# Fitting a minibinder to the charged pocket of a phosphoglycerate mutase

A pocket lined with arginine and histidine poses a chemical problem: its polar groups are well solvated, so a binder that covers them must replace the interactions they had with water. The site studied here, on 2,3-bisphosphoglycerate-dependent phosphoglycerate mutase from Paracoccaceae, combined such a pocket with a rim of aromatic and aliphatic residues.

Target sequence: MTLRLILTRHAKSDWDNPLDSDHSRPLSARGQGAAPRIGRWLADKGYIPQQALVSDATRTRQTWQCIAEMLPNAPEAAFDRYLYLAGPEVLLARLRHATAPSVMLIGHNPGIAEFAARLLPNPMPHPGFAGFPTCATLVAEFDHAAWTEIEFGTARGVDFIVPRELD

Starting minibinder, 66 residues: MSREEARRAYFELHRYLEERGRLEPLEEVFSSQDRIMDPDGEGDLTPEERAELEALLRRFYPEYFR

A model of the two together, with the target as the first chain:
């Protein structure tokens, strides 16, 4: 059985409002442009999530909204505070609770970048992989019967994209 | 300071704080990292960006410089 993870860092944030808390900071106009391009790329490639696990920060919610609008039959997202401050160990633990064969997870650096690196035995050959820039997206697969069984170092890298490549 | 060096420093700072349960400094680190390490900011950090990162390290992870 193959489990698929679609792992995305939120799109570019808007820093213009000094009253925003980190948690409430929204996407910039540029980020709002980038996120739909990632959604269309996922749809075109057939990387369609059946479940979405999304940090409950405003910028990750907005990233999901932009992506979901481009997907056929997008699932309802679960917004999860635990993903907001998560390092790789917490991200793995939360992902192990997933129940669908294809899962999108949207979170924050530096945890997302480190998680991506630890999931794979070798990094993706893309120059942006290590930095995992805003809206970067990894598609990875696990050969496990259930998400409860996944481990670091066992995923196969399927694809990786950054929004700059979609212009 | 190169962006590769900065990325590593932000990661180590995040890990250091997370291991110690210091959640409020982590929000400040998240905000700093998200603003500074955007993909359009290729190359070395500007003097202002470097100063911001070094200030965070001095405040929250002083051993980093040893």
């Amino acid at each position: 059985m193959t489990l698929r993870l679609i792992l995305t860092r939120h799109a570019k944030s808007d820093w213009d409002n000094p009253l925003d808390s980190d948690h409430s900071r929204p996407l910039s106009a540029r980020g709002q442009g980038a996120a739909p391009r990632i959604g269309r790329w996922l749809a075109d490639k057939g990387y369609i999530p059946q479940q979405a696990l999304v940090s409950d920060a405003t910028r990750t919610r907005q990233t999901w909204q932009c992506i979901a609008e481009m997907l056929p039959n997008a699932p309802e997202a679960a917004f999860d505070r635990y993903l907001y401050l998560a390092g790789p160990e917490v991200l793995l633990a939360r992902l192990r609770h997933a129940t669908a064969p294809s899962v999108m997870l949207i979170g924050h650096n530096p945890g997302i970048a480190e998680f991506a690196a630890r999931l794979l035995p070798n990094p993706m050959p893309h120059p942006g992989f290590a930095g995992f820039p805003t809206c970067a997206t990894l598609v990875a697969e696990f050969d496990h019967a259930a998400w409860t069984e996944i481990e670091f170092g066992t995923a196969r890298g399927v694809d990786f994209i950054v929004p700059r490549e979609l212009d | 300071m190169s962006r590769e060096e900065a990325r590593r420093a932000y990661f180590e700072l995040h890990r250091y704080l997370e291991e110690r349960g210091r959640l409020e400094p982590l929000e400040e680190v998240f905000s700093s990292q998200d603003r500074i390490m955007d993909p359009d900011g290729e190359g070395d950090l500007t003097p202002e960006e470097r100063a911001e990162l070094e200030a965070l390290l001095r405040r929250f992870y002083p051993e980093y410089f040893r």

All structures and binding effects were predicted by computer, and none was measured. Each variant was made from, and compared with, the best design so far, called the template. Target residues are labelled as such, and all others belong to the binder.

In the starting model, helix 1 rested F11 on target E114 and H14 on target P110. Helix 2 laid F30 on the nonpolar rim and pointed D34 into the pocket, while the following loop presented acidic side chains to basic target residues.

## Helix 2 and the adjoining loop

I36V made predicted binding weaker. I36, at the end of helix 2, had no lasting contact with the target, yet the valine variant could not be placed reliably. The contacts did not explain this, although valine's smaller size and lower helix propensity may have unsettled the binder itself.

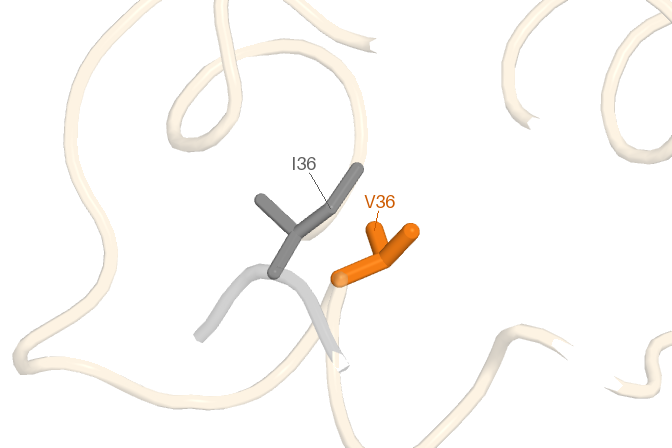
I36V is shown with the old side chain gray and the new one orange; target residues, blue in these close-ups, are too distant to appear here. Dashes in these pictures mark polar contacts in a single prediction; the text follows the consensus of the predictions, so the two can differ.

The E42W variant's modelled binding fell far short of the template's. E42 lay in the loop without a regular partner, and with tryptophan there no dependable binding mode emerged. Trading a well-solvated carboxylate for a large indole may have altered the loop's shape or its attraction to the basic surface nearby.

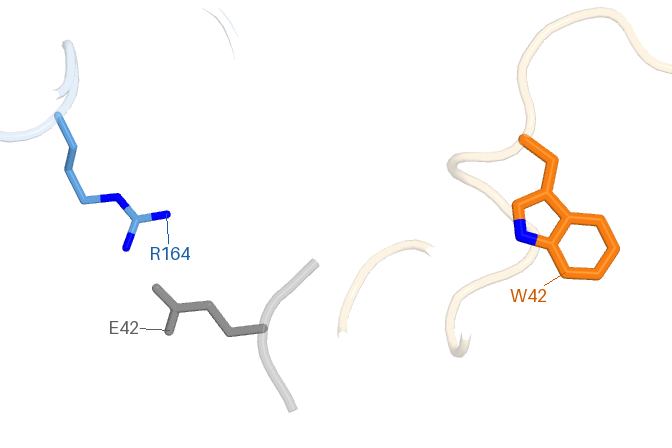
E42W is shown near target R164, with the variant superimposed on the template's pose.

The E27Y change seemed to hurt predicted binding. E27, on helix 2, had leaned against target Y84. Tyrosine could in principle stack on that ring, but the variant's position on the target was too uncertain to show any such pairing.

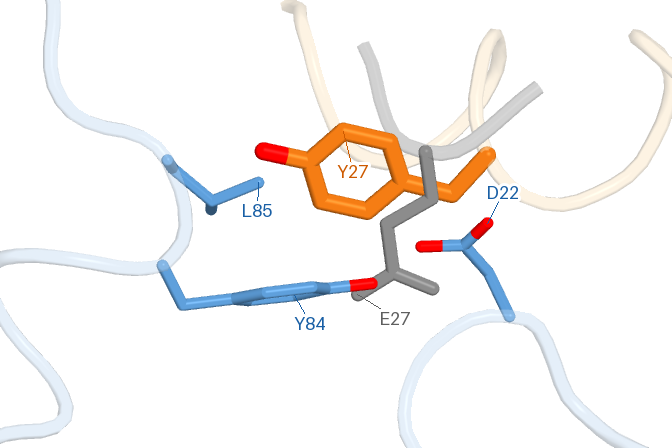
E27Y is overlaid on the template's pose beside target D22, Y84 and L85.

E27H made computed binding much weaker. Where glutamate had rested on target Y84, histidine left the complex poorly defined. Like tyrosine, it replaced a flexible, charged chain with a rigid ring, so either shape or charge could have been responsible.

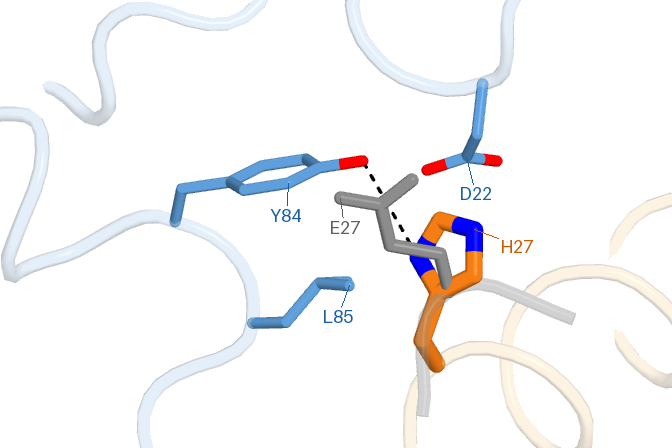
E27H is shown with target D22, Y84 and L85.

The variant combining H14A and D40Y underperformed the template by a wide margin in the predictions. Alanine removed the helix 1 ring that touched target P110, and tyrosine removed the loop charge that paired with target R30 and R164. No trustworthy arrangement was found, and the loss could not be assigned to either mutation.

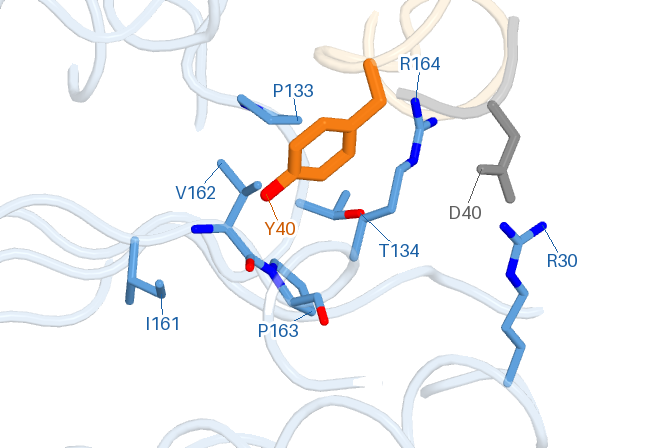
D40Y is superimposed on the template's pose among target residues including R30, P133, T134 and R164.

The E42R change appeared to harm modelled binding. The original glutamate had no persistent contact to lose, and the arginine variant's placement was uncertain. Since tryptophan had also fared poorly here, one possible inference was that negative charge helped at a distance, perhaps through attraction to target R164.

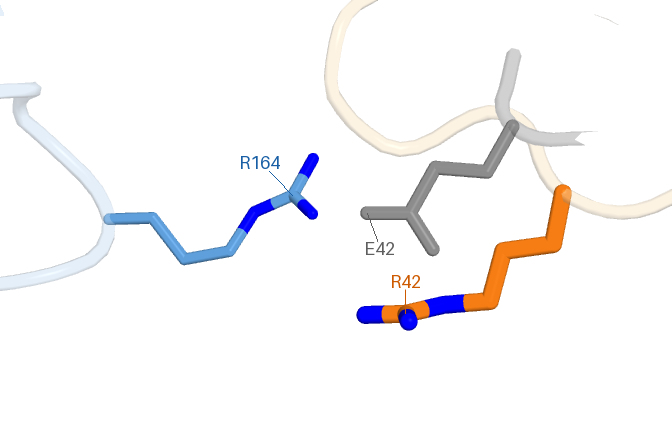
E42R is shown near target R164.

E27I weakened predicted binding. Isoleucine offered a nonpolar surface in place of the glutamate beside target Y84, but gave no well-defined complex. Tyrosine, histidine and isoleucine all lacked the carboxylate and its flexible stem, suggesting that E27 supplied more than simple packing.

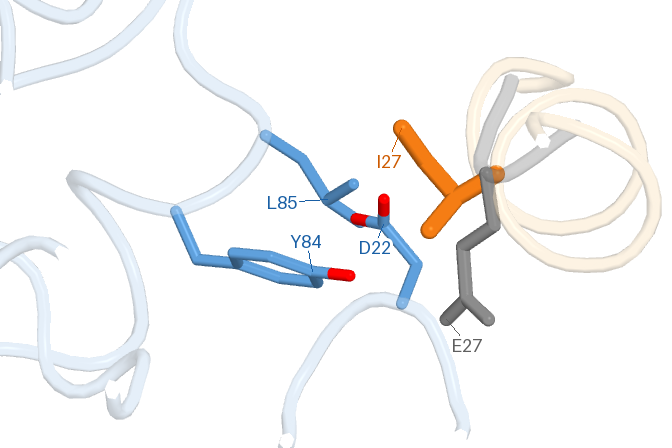
E27I is shown beside target D22, Y84 and L85.

## The basic pocket and its surroundings

The Q33K and D34N variant's computed binding was far poorer than the template's. Q33 had lain against target N109. D34 had formed salt bridges with target R9 and R59, hydrogen-bonded to target H10 and touched target W15, at the price of sitting near the like charge of target D22.

The variant found no convincing fit. Neutralizing the aspartate and adding a lysine both made this stretch more positive, which plausibly suited an arginine-rich pocket badly, although their separate effects were unknown.

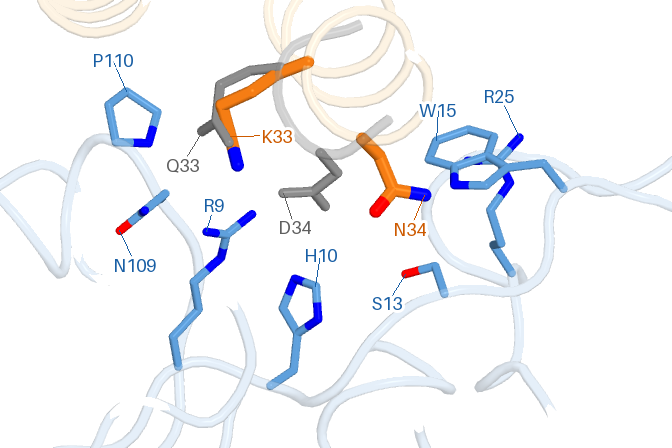
Q33K and D34N are overlaid on the template's pose, with target residues including R9, H10, W15 and N109.

Changing H14E and D40E together seemed to hurt predicted binding badly. The first mutation put a charge where histidine had met the nonpolar ring of target P110. The second kept the charge that had paired with target R30 and R164 but moved it outward by a methylene. Partly burying a carboxylate at position 14 could have been costly, but the complex was unresolved and neither mutation was isolated.

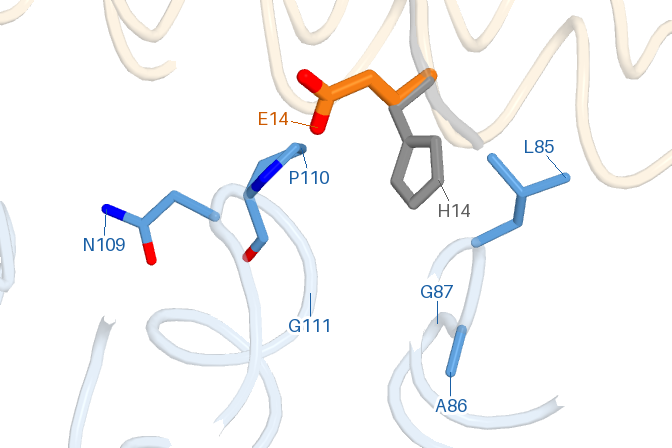
H14E is superimposed on the template's pose near target residues including L85, G87 and P110.

F30W with R35N made modelled binding much weaker. F30 had nestled among target Y84, L85 and P110, while R35 had lain against target W15. The variant could not be positioned with confidence. The indole may have been too large for the phenylalanine's space, or asparagine too short to cover the target's tryptophan as arginine had.

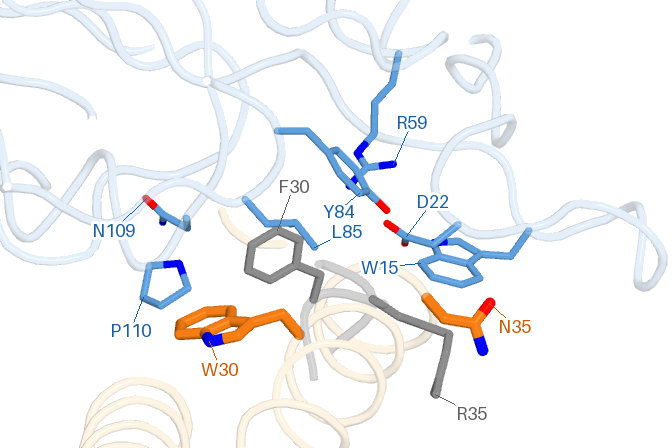
F30W and R35N are shown with target residues including W15, Y84, L85 and P110.

## The loop and the end of helix 2

The P39G variant's predicted binding far outperformed the template's. Proline had rested on target P133, which glycine only grazed, but neighbouring D38 gained a backbone-to-backbone hydrogen bond with target T134. Proline restricts the main chain, whereas glycine permits many conformations, so the added freedom probably let the loop align for that bond. This variant became the template.

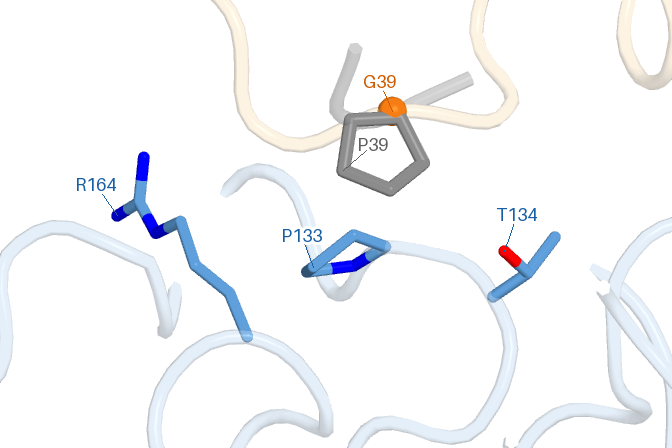
P39G is shown with target P133, T134 and R164.

The S32A change seemed to hurt computed binding, so serine was kept. Neither residue at this helix 2 position touched the target consistently, leaving the result unexplained by contacts. Alanine usually favors helices, but the serine hydroxyl may have served some role within the binder.

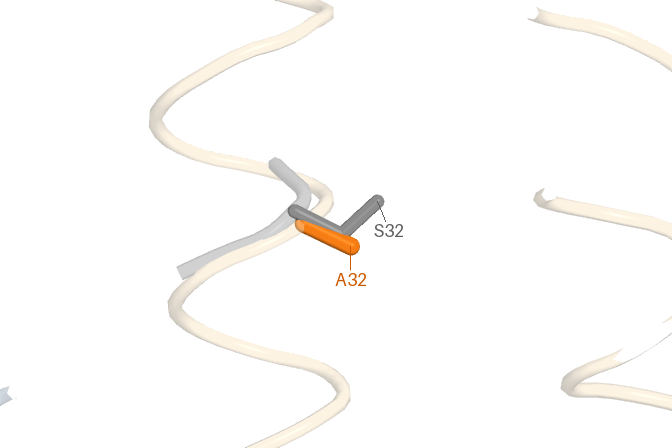
S32A is shown with no target residue near enough to draw.

D40E made predicted binding stronger. In the glycine-containing template, D40 no longer held the salt bridges seen in the starting model. Glutamate formed one with target R30 and lay along target K12, probably thanks to its longer reach. Elsewhere, the close approach between D34 and the like-charged target D22 disappeared.

E40 was carried forward. The same mutation had fared poorly alongside H14E, which cast suspicion on H14E, although that variant had also still contained P39.

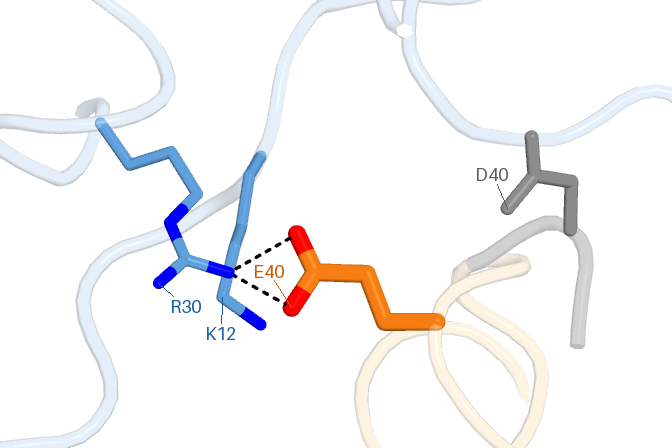
D40E is shown with target K12 and R30, with the earlier binder superimposed on the new pose.

The variant carrying Q33Y and E40Y outperformed the template in modelled binding. Q33 had touched target N109 and hydrogen-bonded to its backbone, whereas Y33 gave up that bond and spread across target N109 and P110. Y40 abandoned the glutamate's contacts with target K12 and R30 to rest against target R164. F11 also lost a contact with target P110.

Aromatic rings pair well with proline and with arginine's flat guanidinium group, so broader packing may have outweighed the lost polar interactions. Neither tyrosine could be credited alone, and both joined G39 in the template.

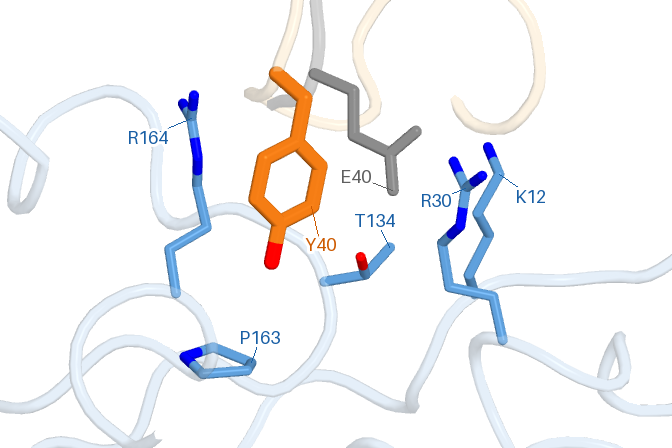
E40Y is shown with target K12, R30, T134, P163 and R164.

## The rim and the backbone contacts

Changing H14R and D38N together appeared to damage predicted binding severely. In this template, H14 had touched target P110 and hydrogen-bonded to the backbone of target L85. D38 had paired with target K12 while its backbone bonded to target T134.

No reliable complex emerged. Arginine may have been too long for the histidine's niche, and asparagine could not form a salt bridge. Every replacement of H14 had fared badly, but always with a second mutation, so its importance remained an inference.

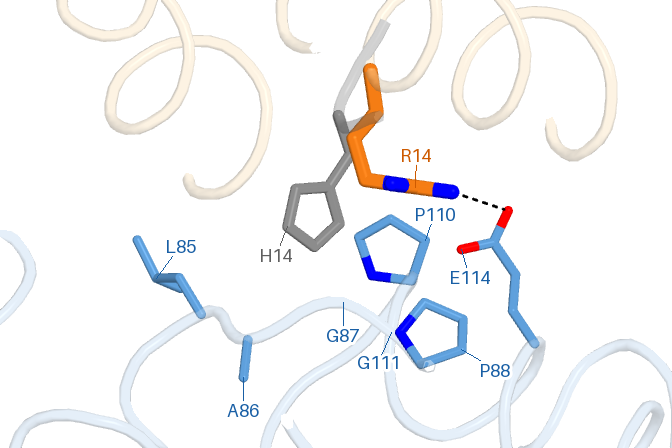
H14R is shown among target residues including L85, G87, P110 and E114.

M37F made computed binding much weaker. The backbone at this loop position kept its hydrogen bond to target R9, and Y40 gained a contact with target V162. However, S31 lost its backbone hydrogen bond to target D22 and its hydrogen bond to target R25. D34 lost its bond to target S13 and again sat close to the negative target D22. The bulky ring seemed to act indirectly, perhaps by shifting the end of helix 2 within the polar pocket.

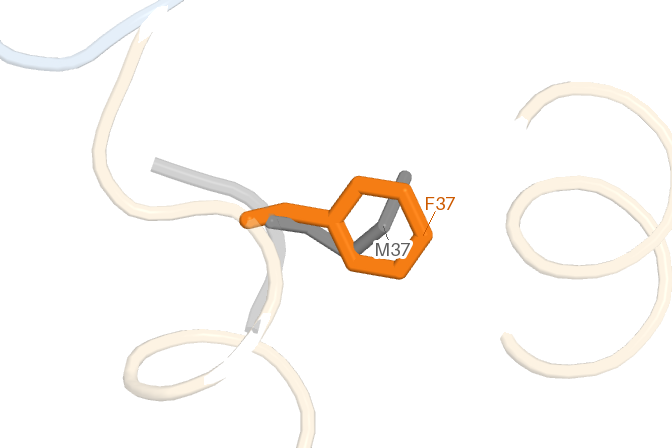
M37F is shown without target residues, none being close enough to draw.

The E18L and F30L variant's predicted binding roughly paralleled the template's. E18, on helix 1, had hydrogen-bonded to the backbone of target G87, whereas leucine only brushed target L85 and G87. At position 30, leucine kept the contacts with target L85 and H108 but exchanged target P110 for target Y84.

E27 gained a hydrogen bond to target Y84, left target L85 and came against the like-charged target D22. F11 lost its contact with target P88, and H14 its bond to the backbone of target L85. Gains and losses may have cancelled, and neither mutation was kept.

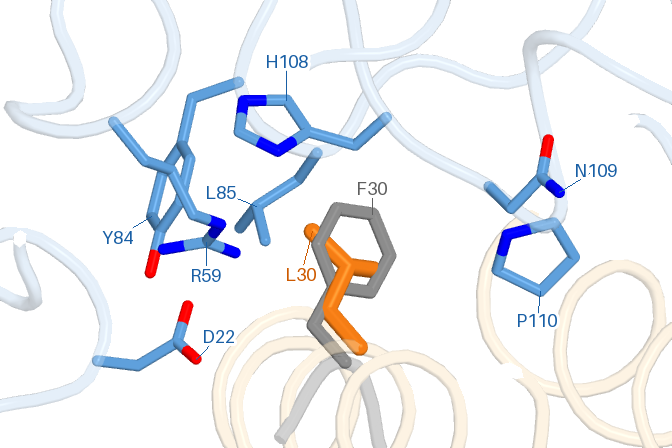
F30L is shown with target residues including Y84, L85, H108 and P110.

## The interface as a whole

The best design carried Q33Y, P39G and D40Y, the last reached by way of glutamate. It was predicted to bind far better than the starting design, with a confidently modelled interface.

Final sequence: MSREEARRAYFELHRYLEERGRLEPLEEVFSSYDRIMDGYGEGDLTPEERAELEALLRRFYPEYFR

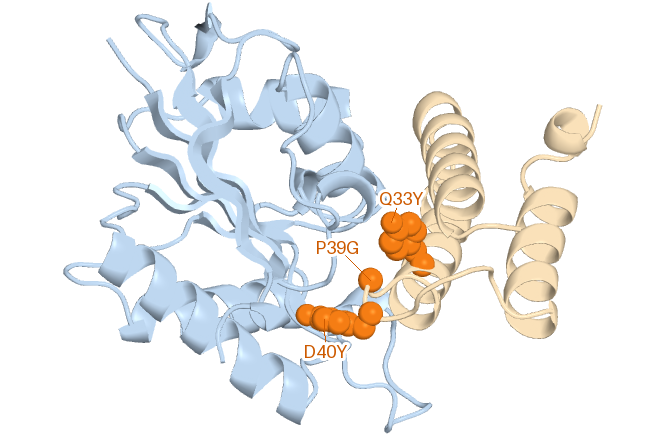
The final complex is shown with the target pale blue, the binder pale orange and the side chains that differ from the start as orange spheres.

In the pocket, the predictions favored an acidic anchor with polar support. D34 paired with target R9 and R59, the small hydroxyl-bearing S31 bonded to target D22 and R25, and the long side chain of R35 covered target W15.

On the rim, they favored nonpolar and aromatic surfaces: L23, L26 and F30 around target L85, H14 and Y33 against target P110, and F11 on target P88 and E114. Glutamate was preferred at position 27 over every replacement tried. R7 and E18 added hydrogen bonds to the target's backbone, although leucines at positions 18 and 30 were tolerated together.

In the loop, they favored glycine at position 39 beside an acidic D38, which engaged target K12 and the backbone of target T134. Position 40 then suited a side chain longer than aspartate, either glutamate reaching target R30 or, together with Y33, tyrosine resting on target R164.

The predictions argued against making positions 33 and 34 jointly more positive, placing phenylalanine at 37 and, less certainly, replacing H14 or enlarging F30. They also discouraged treating S32, I36 and E42 as free to change merely because they lacked steady contact with the target.